# Editing a nanobody against a TetR/AcrR family regulator

The target was a TetR/AcrR family transcriptional regulator from Acetobacteraceae: MTGATSSDAIISAFWRVLADRGWHGVTMRGIAAEAGIPLAELRRSFDGPQAILAAHGRTVDAAVLEGTVDDPSASARDRLFDVLMRRLDALQPDRAGVVRLMHDLPTAPLLALQLSTQMLPSMAWMLEAAGLDATGPSGLLRAKGLGTVWLAGLRAWEKDESADLSATMAALDRALDRADRIARMFGFAPREPAAASAGHTSPIETLDESGAAADPV

The starting binder was a nanobody, numbered sequentially rather than by an antibody scheme: QWQLVESGGGLVQAGGSLRLSCTASGFILSRYVTGWYRQTAGNEREWVAFIGFAGTTVYADSVKGRFTISRDNAKNTVYLQMNSLKPEDTAVYYCAAARFDLDDDERGMKPYWGQGTPVTVSS

In silico complex, binder last:
């Protein structure tokens, strides 16, 4: 209950301050006041607001990984849909702050750069969560392609105030469909990991070194 | 074959508590937005609480602070803990699970409904 509670409370306070004051109004003093902790305690945990934002990203990715359902009958596309919907759901508690951050990005180029550099590793982790190959140059292209899907989903989510996120789900489906067509055209379509991982794949078949699904693609 | 089965309804005095359960068979609840609706006689169903893919909860204003939704993934079951019940909470409570169906033939939101469990809160 110790370190995790402290870090979560700081991250929540960060988002509340951001929601209220915008990115340019975020200060460590403001975060500490909102969290109800001394500045010295905040300094022990984080170097600055950018570090808190990065920690939040890792927390979101971890939550997605923890919630992963191993369903061998589900297609790669369906697994990616689930993973990205889970990621969006993990953002819901801090929605007001996240939406404000998205609004402020055009006036915060260093923040935009930070988020861009962090997106690629996160998307590689999302491929891992979906049980898909994230390795090598092709894995990098898959992660970049998934990043475009993520951004489309995030844009729809920003506007979707429904309890069930139905508009978000529809937008994510369309983005996955577009990305899948592009990936197949250029030869980096989603693929199961190589044979050493095949023990965790469905007995219906193994994905082989050619990258072709034997049946379900 | 796909089913949602509710239980835990009944009669309770105002100020009391009930815990509703909804167990899914034939599908995995954590791949759905799941939750509870309620319906009083002569009215449309109204949503009460939902739990998302990663477990984020949302509540209708009328039940915030009194009701808690939770999910046990190992039991494939969603719960609604109802505390400080009021006569206004009297309704038939329905479990629901929904997600976007990615199948090419029937793309769109696809809900599943339980049969409903009646809850009566007496004054």
């Amino acid at each position: 209950m110790t370190g995790a509670t402290s870090s979560d409370a700081i991250i929540s306070a960060f988002w509340r301050v951001l929601a209220d004051r915008g990115w340019h109004g975020v200060t460590m003093r403001g975060i500490a006041a909102e969290a109800g902790i001394p500045l010295a305690e905040l300094r022990r945990s984080f170097d600055g607001p950018q570090a808190i934002l990065a920690a939040h990203g890792r927390t979101v990715d971890a939550a997605v990984l923890e919630g992963t359902v191993d369903d061998p009958s589900a297609s790669a596309r369906d697994r990616l849909f689930d993973v990205l919907m889970r990621r969006l759901d993990a953002l819901q508690p801090d929605r007001a702050g996240v939406v404000r951050l998205m609004h402020d990005l055009p006036t915060a180029p260093l923040l935009a750069l930070q988020l861009s550099t962090q997106m690629l590793p996160s998307m590689a982790w999302m491929l891992e969560a979906a049980g898909l190959d994230a390795t090598g140059p092709s894995g990098l292209l898959r992660a970049k392609g998934l990043g475009t899907v993520w951004l489309a989903g995030l844009r729809a989510w920003e506007k979707d105030e429904s309890a069930d996120l139905s508009a978000t789900m529809a937008a994510l489906d369309r983005a996955l469909d577009r990305a899948d067509r592009i990936a197949r055209m250029f030869g980096f379509a989603p693929r199961e990991p190589a044979a050493a991982s095949a023990g965790h794949t469905s007995p219906i078949e193994t994905l082989d070194e050619s990258g072709a699904a034997a049946d379900p693609v | 074959q796909w089913q949602l089965v509710e239980s835990g309804g009944g009669l309770v005095q105002a100020g009391g508590s009930l815990r509703l359960s909804c167990t899914a068979s034939g599908f995995i609840l954590s791949r759905y937005v799941t939750g509870w609706y309620r319906q009083t006689a002569g009215n449309e169903r109204e949503w009460v609480a939902f739990i998302g893919f990663a477990g984020t909860t949302v509540y209708a204003d009328s039940v915030k602070g009194r009701f808690t939704i939770s999910r046990d993934n190992a039991k494939n079951t969603v719960y609604l803990q109802m505390n400080s019940l009021k006569p206004e909470d009297t309704a038939v409570y329905y479990c629901a699970a929904a997600r976007f169906d990615l199948d090419d033939d029937e793309r769109g939101m696809k809900p599943y409904w339980g049969q409903g469990t009646p809850v009566t809160v007496s004054s």

Every structure here, and every gain, loss or lack of change, was a computational estimate rather than a measurement.

1. The first step combined I to L at position 28 with R to E at position 99, and was predicted to be strongly deleterious. In the starting design, our baseline, I28 in CDR1 rested against target V69, while R99 in CDR3 formed salt bridges with target D78 and D82 and lay against F81. The variant could not be placed reliably on the target. Reversing a charge beside two aspartates seemed the likelier cause.

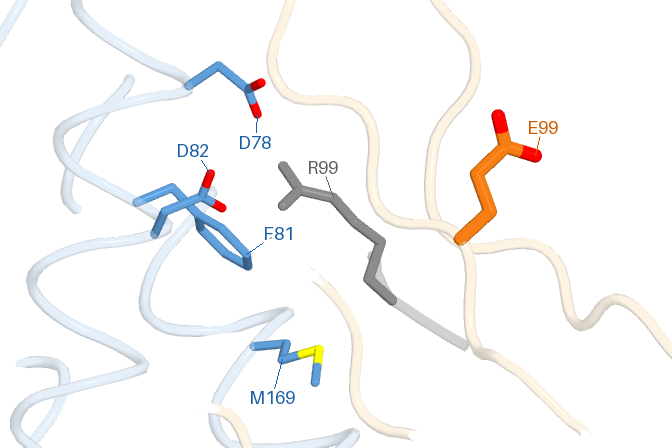
R to E at position 99, overlaid on the earlier pose, with the old side chain gray, the new one orange, and target D78, F81, D82 and M169 blue. The close-ups each come from a single predicted structure, whose polar contacts are dashed; the discussion ignores those that don't recur across predictions.

2. Changing R to M at position 99 and L to K at position 102 was predicted to be very deleterious, with no trustworthy bound arrangement. Binder L102 had touched target D78, F81 and D173. Methionine could not reproduce the salt bridges of binder R99, so both steps pointed toward that arginine, although neither isolated it.

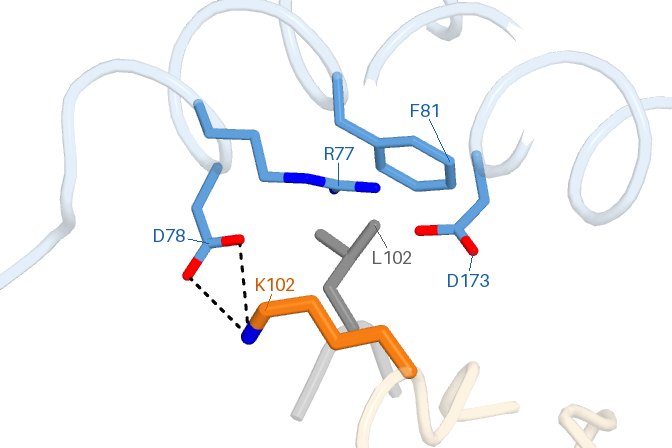
L to K at position 102, with target R77, D78, F81 and D173.

3. In CDR2, G to K at position 52 and G to N at position 55 were together predicted to be beneficial. Binder G52 had only grazed target D89, whereas the long lysine hydrogen-bonded to the backbone of target A163 and leaned on L165. Position 55 lost its backbone hydrogen bond to target D89. The binder shifted, its F53 now touching that aspartate and its T56 exchanging a bond to the aspartate's backbone for one to the side chain. Both edits entered the baseline.

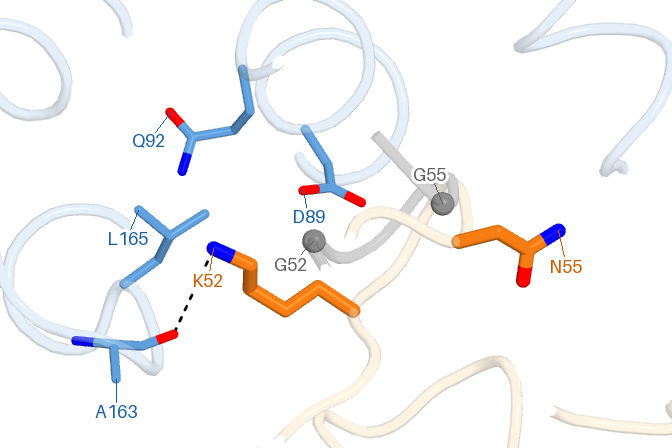
G to K at position 52 and G to N at position 55, with target D89, Q92, A163 and L165.

4. Next came K to Q at position 52 and F to L at position 53, a pair predicted to be severely deleterious. Binder F53 had nestled among target M85, R86, D89 and M169, and the variant had no dependable pose. Leucine may have filled that space less well than a ring, though the lysine's contacts were also at stake.

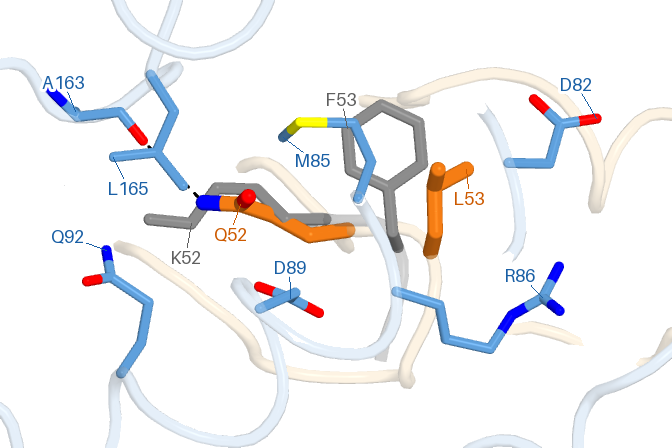
K to Q at position 52 and F to L at position 53, with target M85, R86, D89, A163 and L165.

5. For V to I at position 58 with F to W at position 100, the predicted effect was neutral. Either residue at 58 touched target A163. Tryptophan kept the phenylalanine's contacts with target M169, A170 and D173, reached F81, and hydrogen-bonded to D173, as its indole NH allows. Meanwhile the pose shifted and binder A54 lost its packing against target R86. Neither edit was kept.

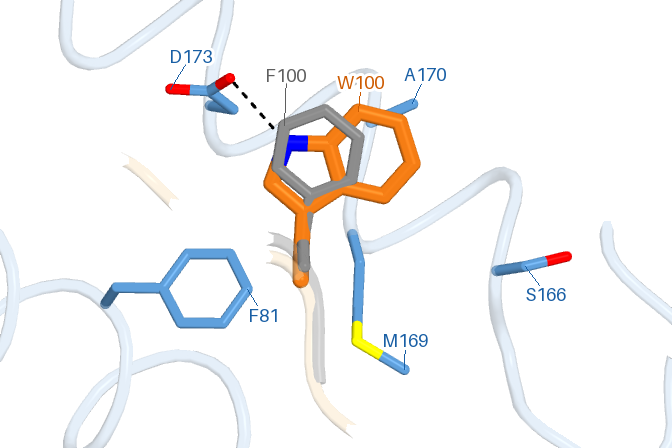
F to W at position 100, with target F81, M169, A170 and D173.

6. Pairing A to K at position 98 with F to W at position 100 was predicted to be beneficial. Binder A98 had made no stable contact, but lysine reached target D164 and formed a salt bridge. Tryptophan made the same contacts as in step 5. Since that step was neutral, the new charge pair was the more plausible source of the gain, though it was not tested alone. Both edits joined the baseline.

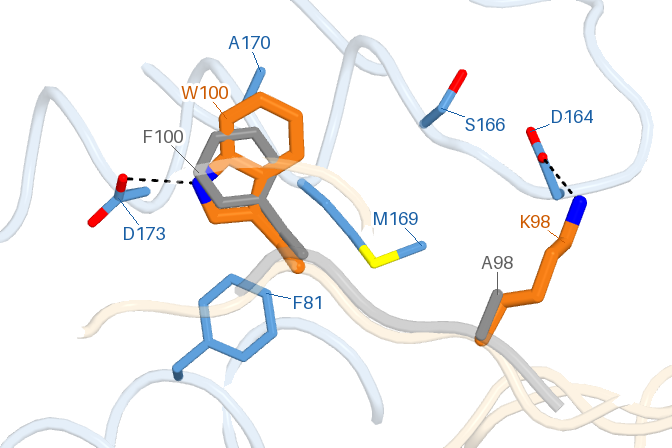
A to K at position 98 and F to W at position 100, with target F81, D164, M169 and D173.

7. This step made four edits: K to G at position 52, N to G at position 55, D to E at position 104 and M to L at position 109. It was predicted to be neutral, and the baseline stood. Position 52 gave up target A163 and L165, while G55 recovered its backbone bond to target D89. Binder E104 approached the like charge of target D177, and L109 only brushed target S166 and M169, where methionine had packed. These changes may have offset one another.

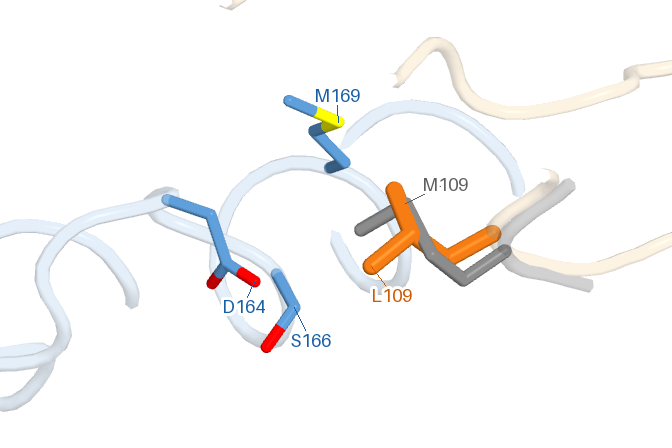
M to L at position 109, with target D164, S166 and M169.

8. Together, I to T at position 28, W to F at position 100, M to F at position 109 and P to D at position 111 were predicted to be neutral. Threonine made less contact than isoleucine with target V69 and D71, and F100 kept the aromatic packing without the hydrogen bond to target D173. In a shifted pose, binder F109 additionally reached target A170, while position 111 stayed unengaged. None was carried forward.

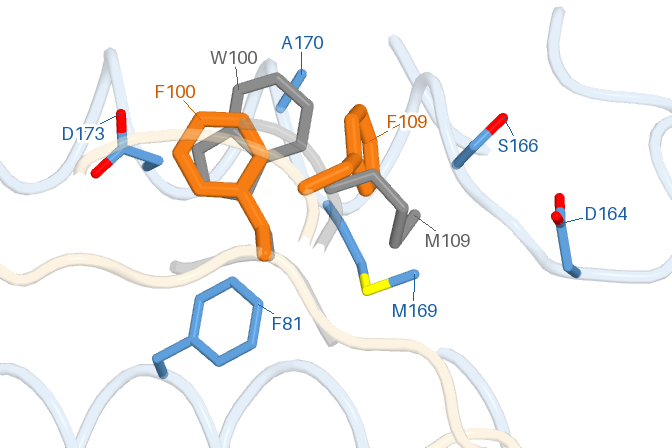
W to F at position 100 and M to F at position 109, with target F81, S166, M169, A170 and D173.

9. The set of R to N at position 31, K to E at position 52, F to W at position 53 and W to F at position 100 was predicted to be highly deleterious. No credible complex emerged. Binder R31 had formed salt bridges with target D71 and D82. Phenylalanine at 100 had been tolerated before, so suspicion fell on the larger ring at 53, or on making the binder more negative against an acidic surface.

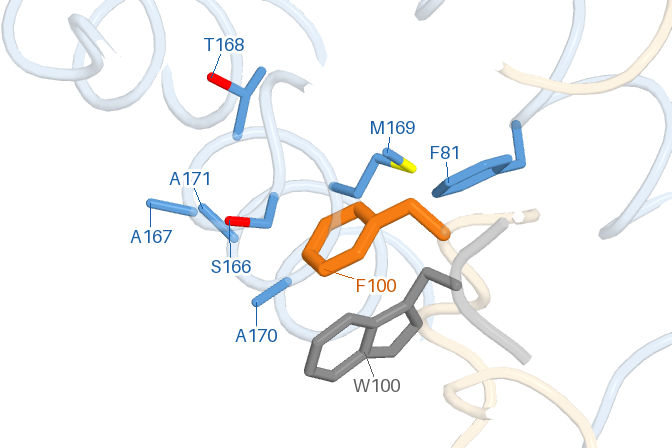
W to F at position 100, overlaid on the earlier pose, with target F81, S166, M169 and A170.

10. Combining A to L at position 54, N to G at position 55, L to D at position 102 and P to T at position 111 was predicted to be beneficial. Leucine kept the alanine's contacts with target R86, D89 and A90 and extended to A63, while G55 restored its backbone bond to target D89. Binder D102 traded packing for a salt bridge with target R77, though close to the like charges of D78 and D173. Binder T111 made no lasting contact. A fuller CDR2 fit may have helped, but no edit was isolated, and all four entered the baseline.

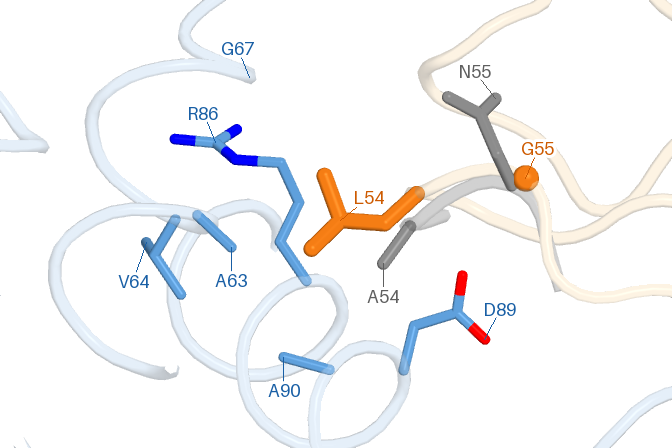
A to L at position 54 and N to G at position 55, with target A63, R86, D89 and A90.

11. With K to G at position 52 and M to L at position 109, the prediction was neutral, leaving the baseline unchanged. Glycine lost the contact with target L165, and leucine only skimmed target S166 and M169. Binder V33 took over from F53 in touching target M169. As in step 7, neither the lysine nor the binder's methionine appeared essential.

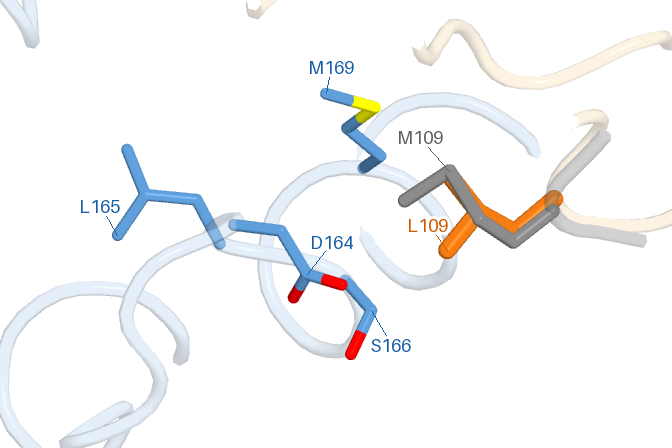
M to L at position 109, with target D164, L165, S166 and M169.

12. Changing W to F at position 100 and D to L at position 102 was predicted to be neutral. Phenylalanine touched the same target residues but could not hydrogen-bond to D173. Leucine gave up the salt bridge with target R77, escaped the nearby like charges, and settled against R77 and F81. Those two polar interactions thus seemed replaceable, and the baseline remained.

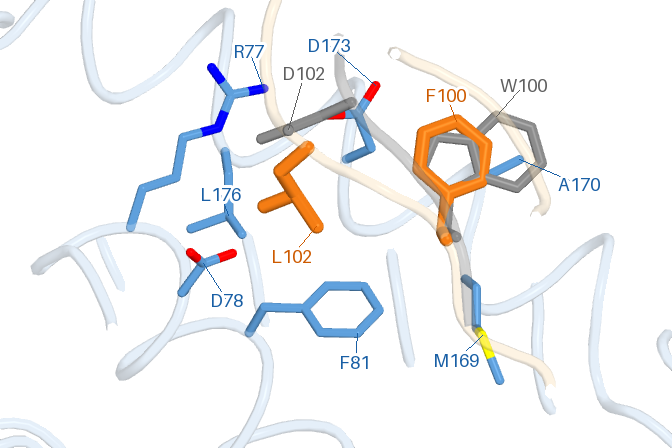
W to F at position 100 and D to L at position 102, with target R77, D78, F81 and D173.

13. The edits K to Y at position 52 and V to M at position 58 were predicted to be strongly deleterious. The binder took a different pose, with position 52 moving from target L165 to M85 and M169, and position 58 from target A163 to D89. Tyrosine thus occupied surface that binder F53 had used, suggesting that the bulkier pair did not fit the earlier arrangement.

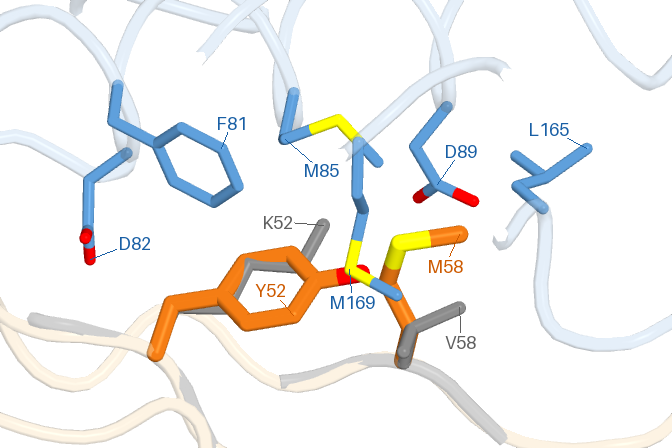
K to Y at position 52 and V to M at position 58, with the old binder overlaid on the new pose, beside target M85, D89, L165 and M169.

14. Then came I to N at position 28, L to R at position 54, W to Y at position 100 and Y to V at position 112, with a large deleterious effect predicted. Arginine preserved the leucine's contacts. However, position 28 let go of target V69 and D71, position 100 of target F81, M169 and the hydrogen bond to D173, and position 112 of target V217. Packing lost at several sites could have added up.

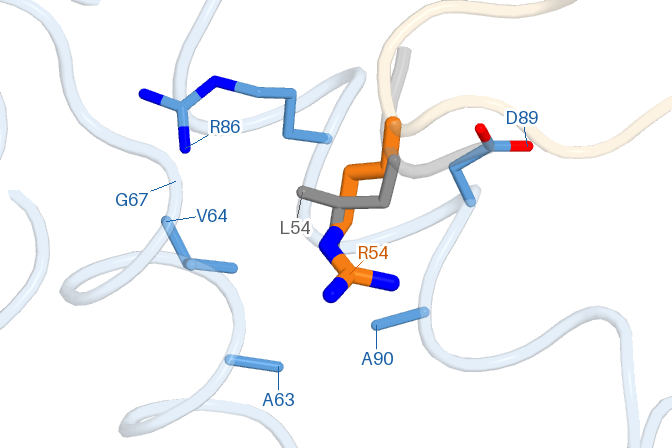
L to R at position 54, with target A63, R86, D89 and A90.

15. Taken together, R to N at position 31, L to Y at position 54, K to H at position 98 and D to K at position 103 were predicted to be severely deleterious. Asparagine hydrogen-bonded to target D82 and R86 but lacked the arginine's salt bridges with D71 and D82. Histidine scarcely reached target D164, tyrosine lost target R86, and position 103 stayed out of contact. The missing salt bridges offered a likely explanation.

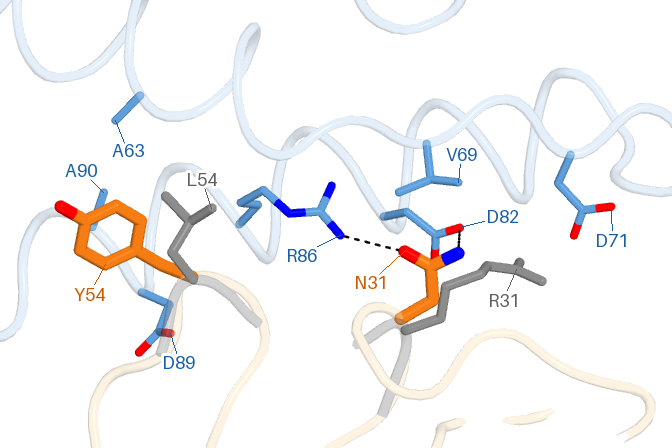
R to N at position 31 and L to Y at position 54, with target A63, D71, D82, R86 and D89.

16. For L to E at position 54 with W to N at position 100, the prediction was very deleterious, and the binder's placement became uncertain. The leucine had lain against target A63, R86, D89 and A90, and the tryptophan against target F81, M169, A170 and D173. Glutamate may have been repelled by target D89, and asparagine was probably too small and polar to replace the ring.

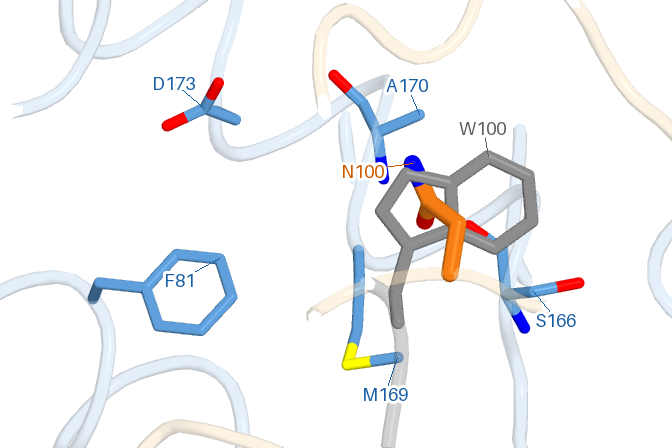
W to N at position 100, with target F81, M169, A170 and D173.

17. This step joined Y to R at position 32, F to L at position 50, L to I at position 54 and Y to F at position 112, and was predicted to be deleterious. Position 32 made no stable contact either way, L50 added target D164 to its contact with A163, and I54 kept the leucine's partners. The pose shifted, however, with binder F112 losing target V217 and binder T56 losing its backbone bond to target D89. Those losses may have outweighed the contacts gained.

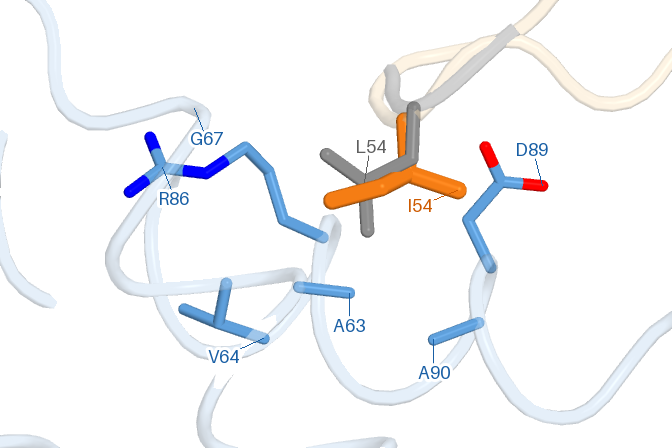
L to I at position 54, with target A63, R86, D89 and A90.

The best design overall was the baseline from step 10: QWQLVESGGGLVQAGGSLRLSCTASGFILSRYVTGWYRQTAGNEREWVAFIKFLGTTVYADSVKGRFTISRDNAKNTVYLQMNSLKPEDTAVYYCAAKRWDDDDDERGMKTYWGQGTPVTVSS

It was predicted to be far better than the start, with a confidently modelled interface. It carried G to K at position 52, A to L at position 54, A to K at position 98, F to W at position 100, L to D at position 102 and P to T at position 111. Position 55 had returned to glycine.

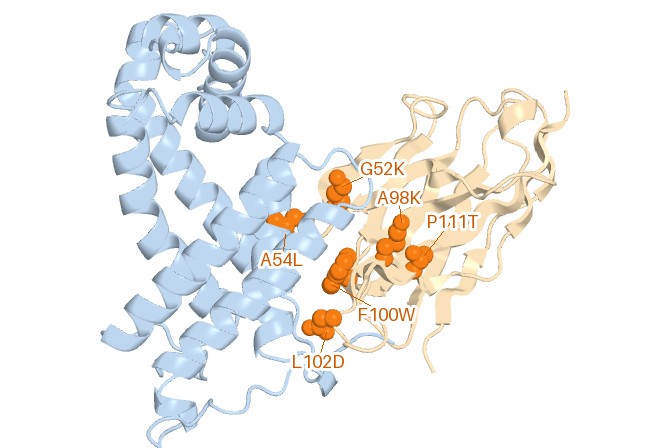
The whole final complex, with the target pale blue, the binder pale orange, and side chains that differ from the start as orange spheres.

So what did this target want from a binder? The predictions favored long, positive side chains facing its aspartates: binder R31 against target D71 and D82, R99 against target D82, and K98 against target D164. They also favored aromatic packing, with binder F53 on target M85, R86 and M169, and tryptophan or phenylalanine at 100 on target F81, M169 and A170. In CDR2, the preferred arrangement had binder L54 reaching target A63 and the backbone of positions 53 to 56 hydrogen-bonding to target D89.

There was more freedom elsewhere in the binder, with lysine or glycine tolerated at 52, aspartate or leucine at 102, and methionine, leucine or phenylalanine at 109. The predictions disfavored variants that removed the positive charge at 31 or 99, replaced F53, put tyrosine at 52 alongside methionine at 58, or combined a charged residue at 54 with tyrosine or asparagine at 100. Because every step changed several residues, each preference for a single position remained an inference.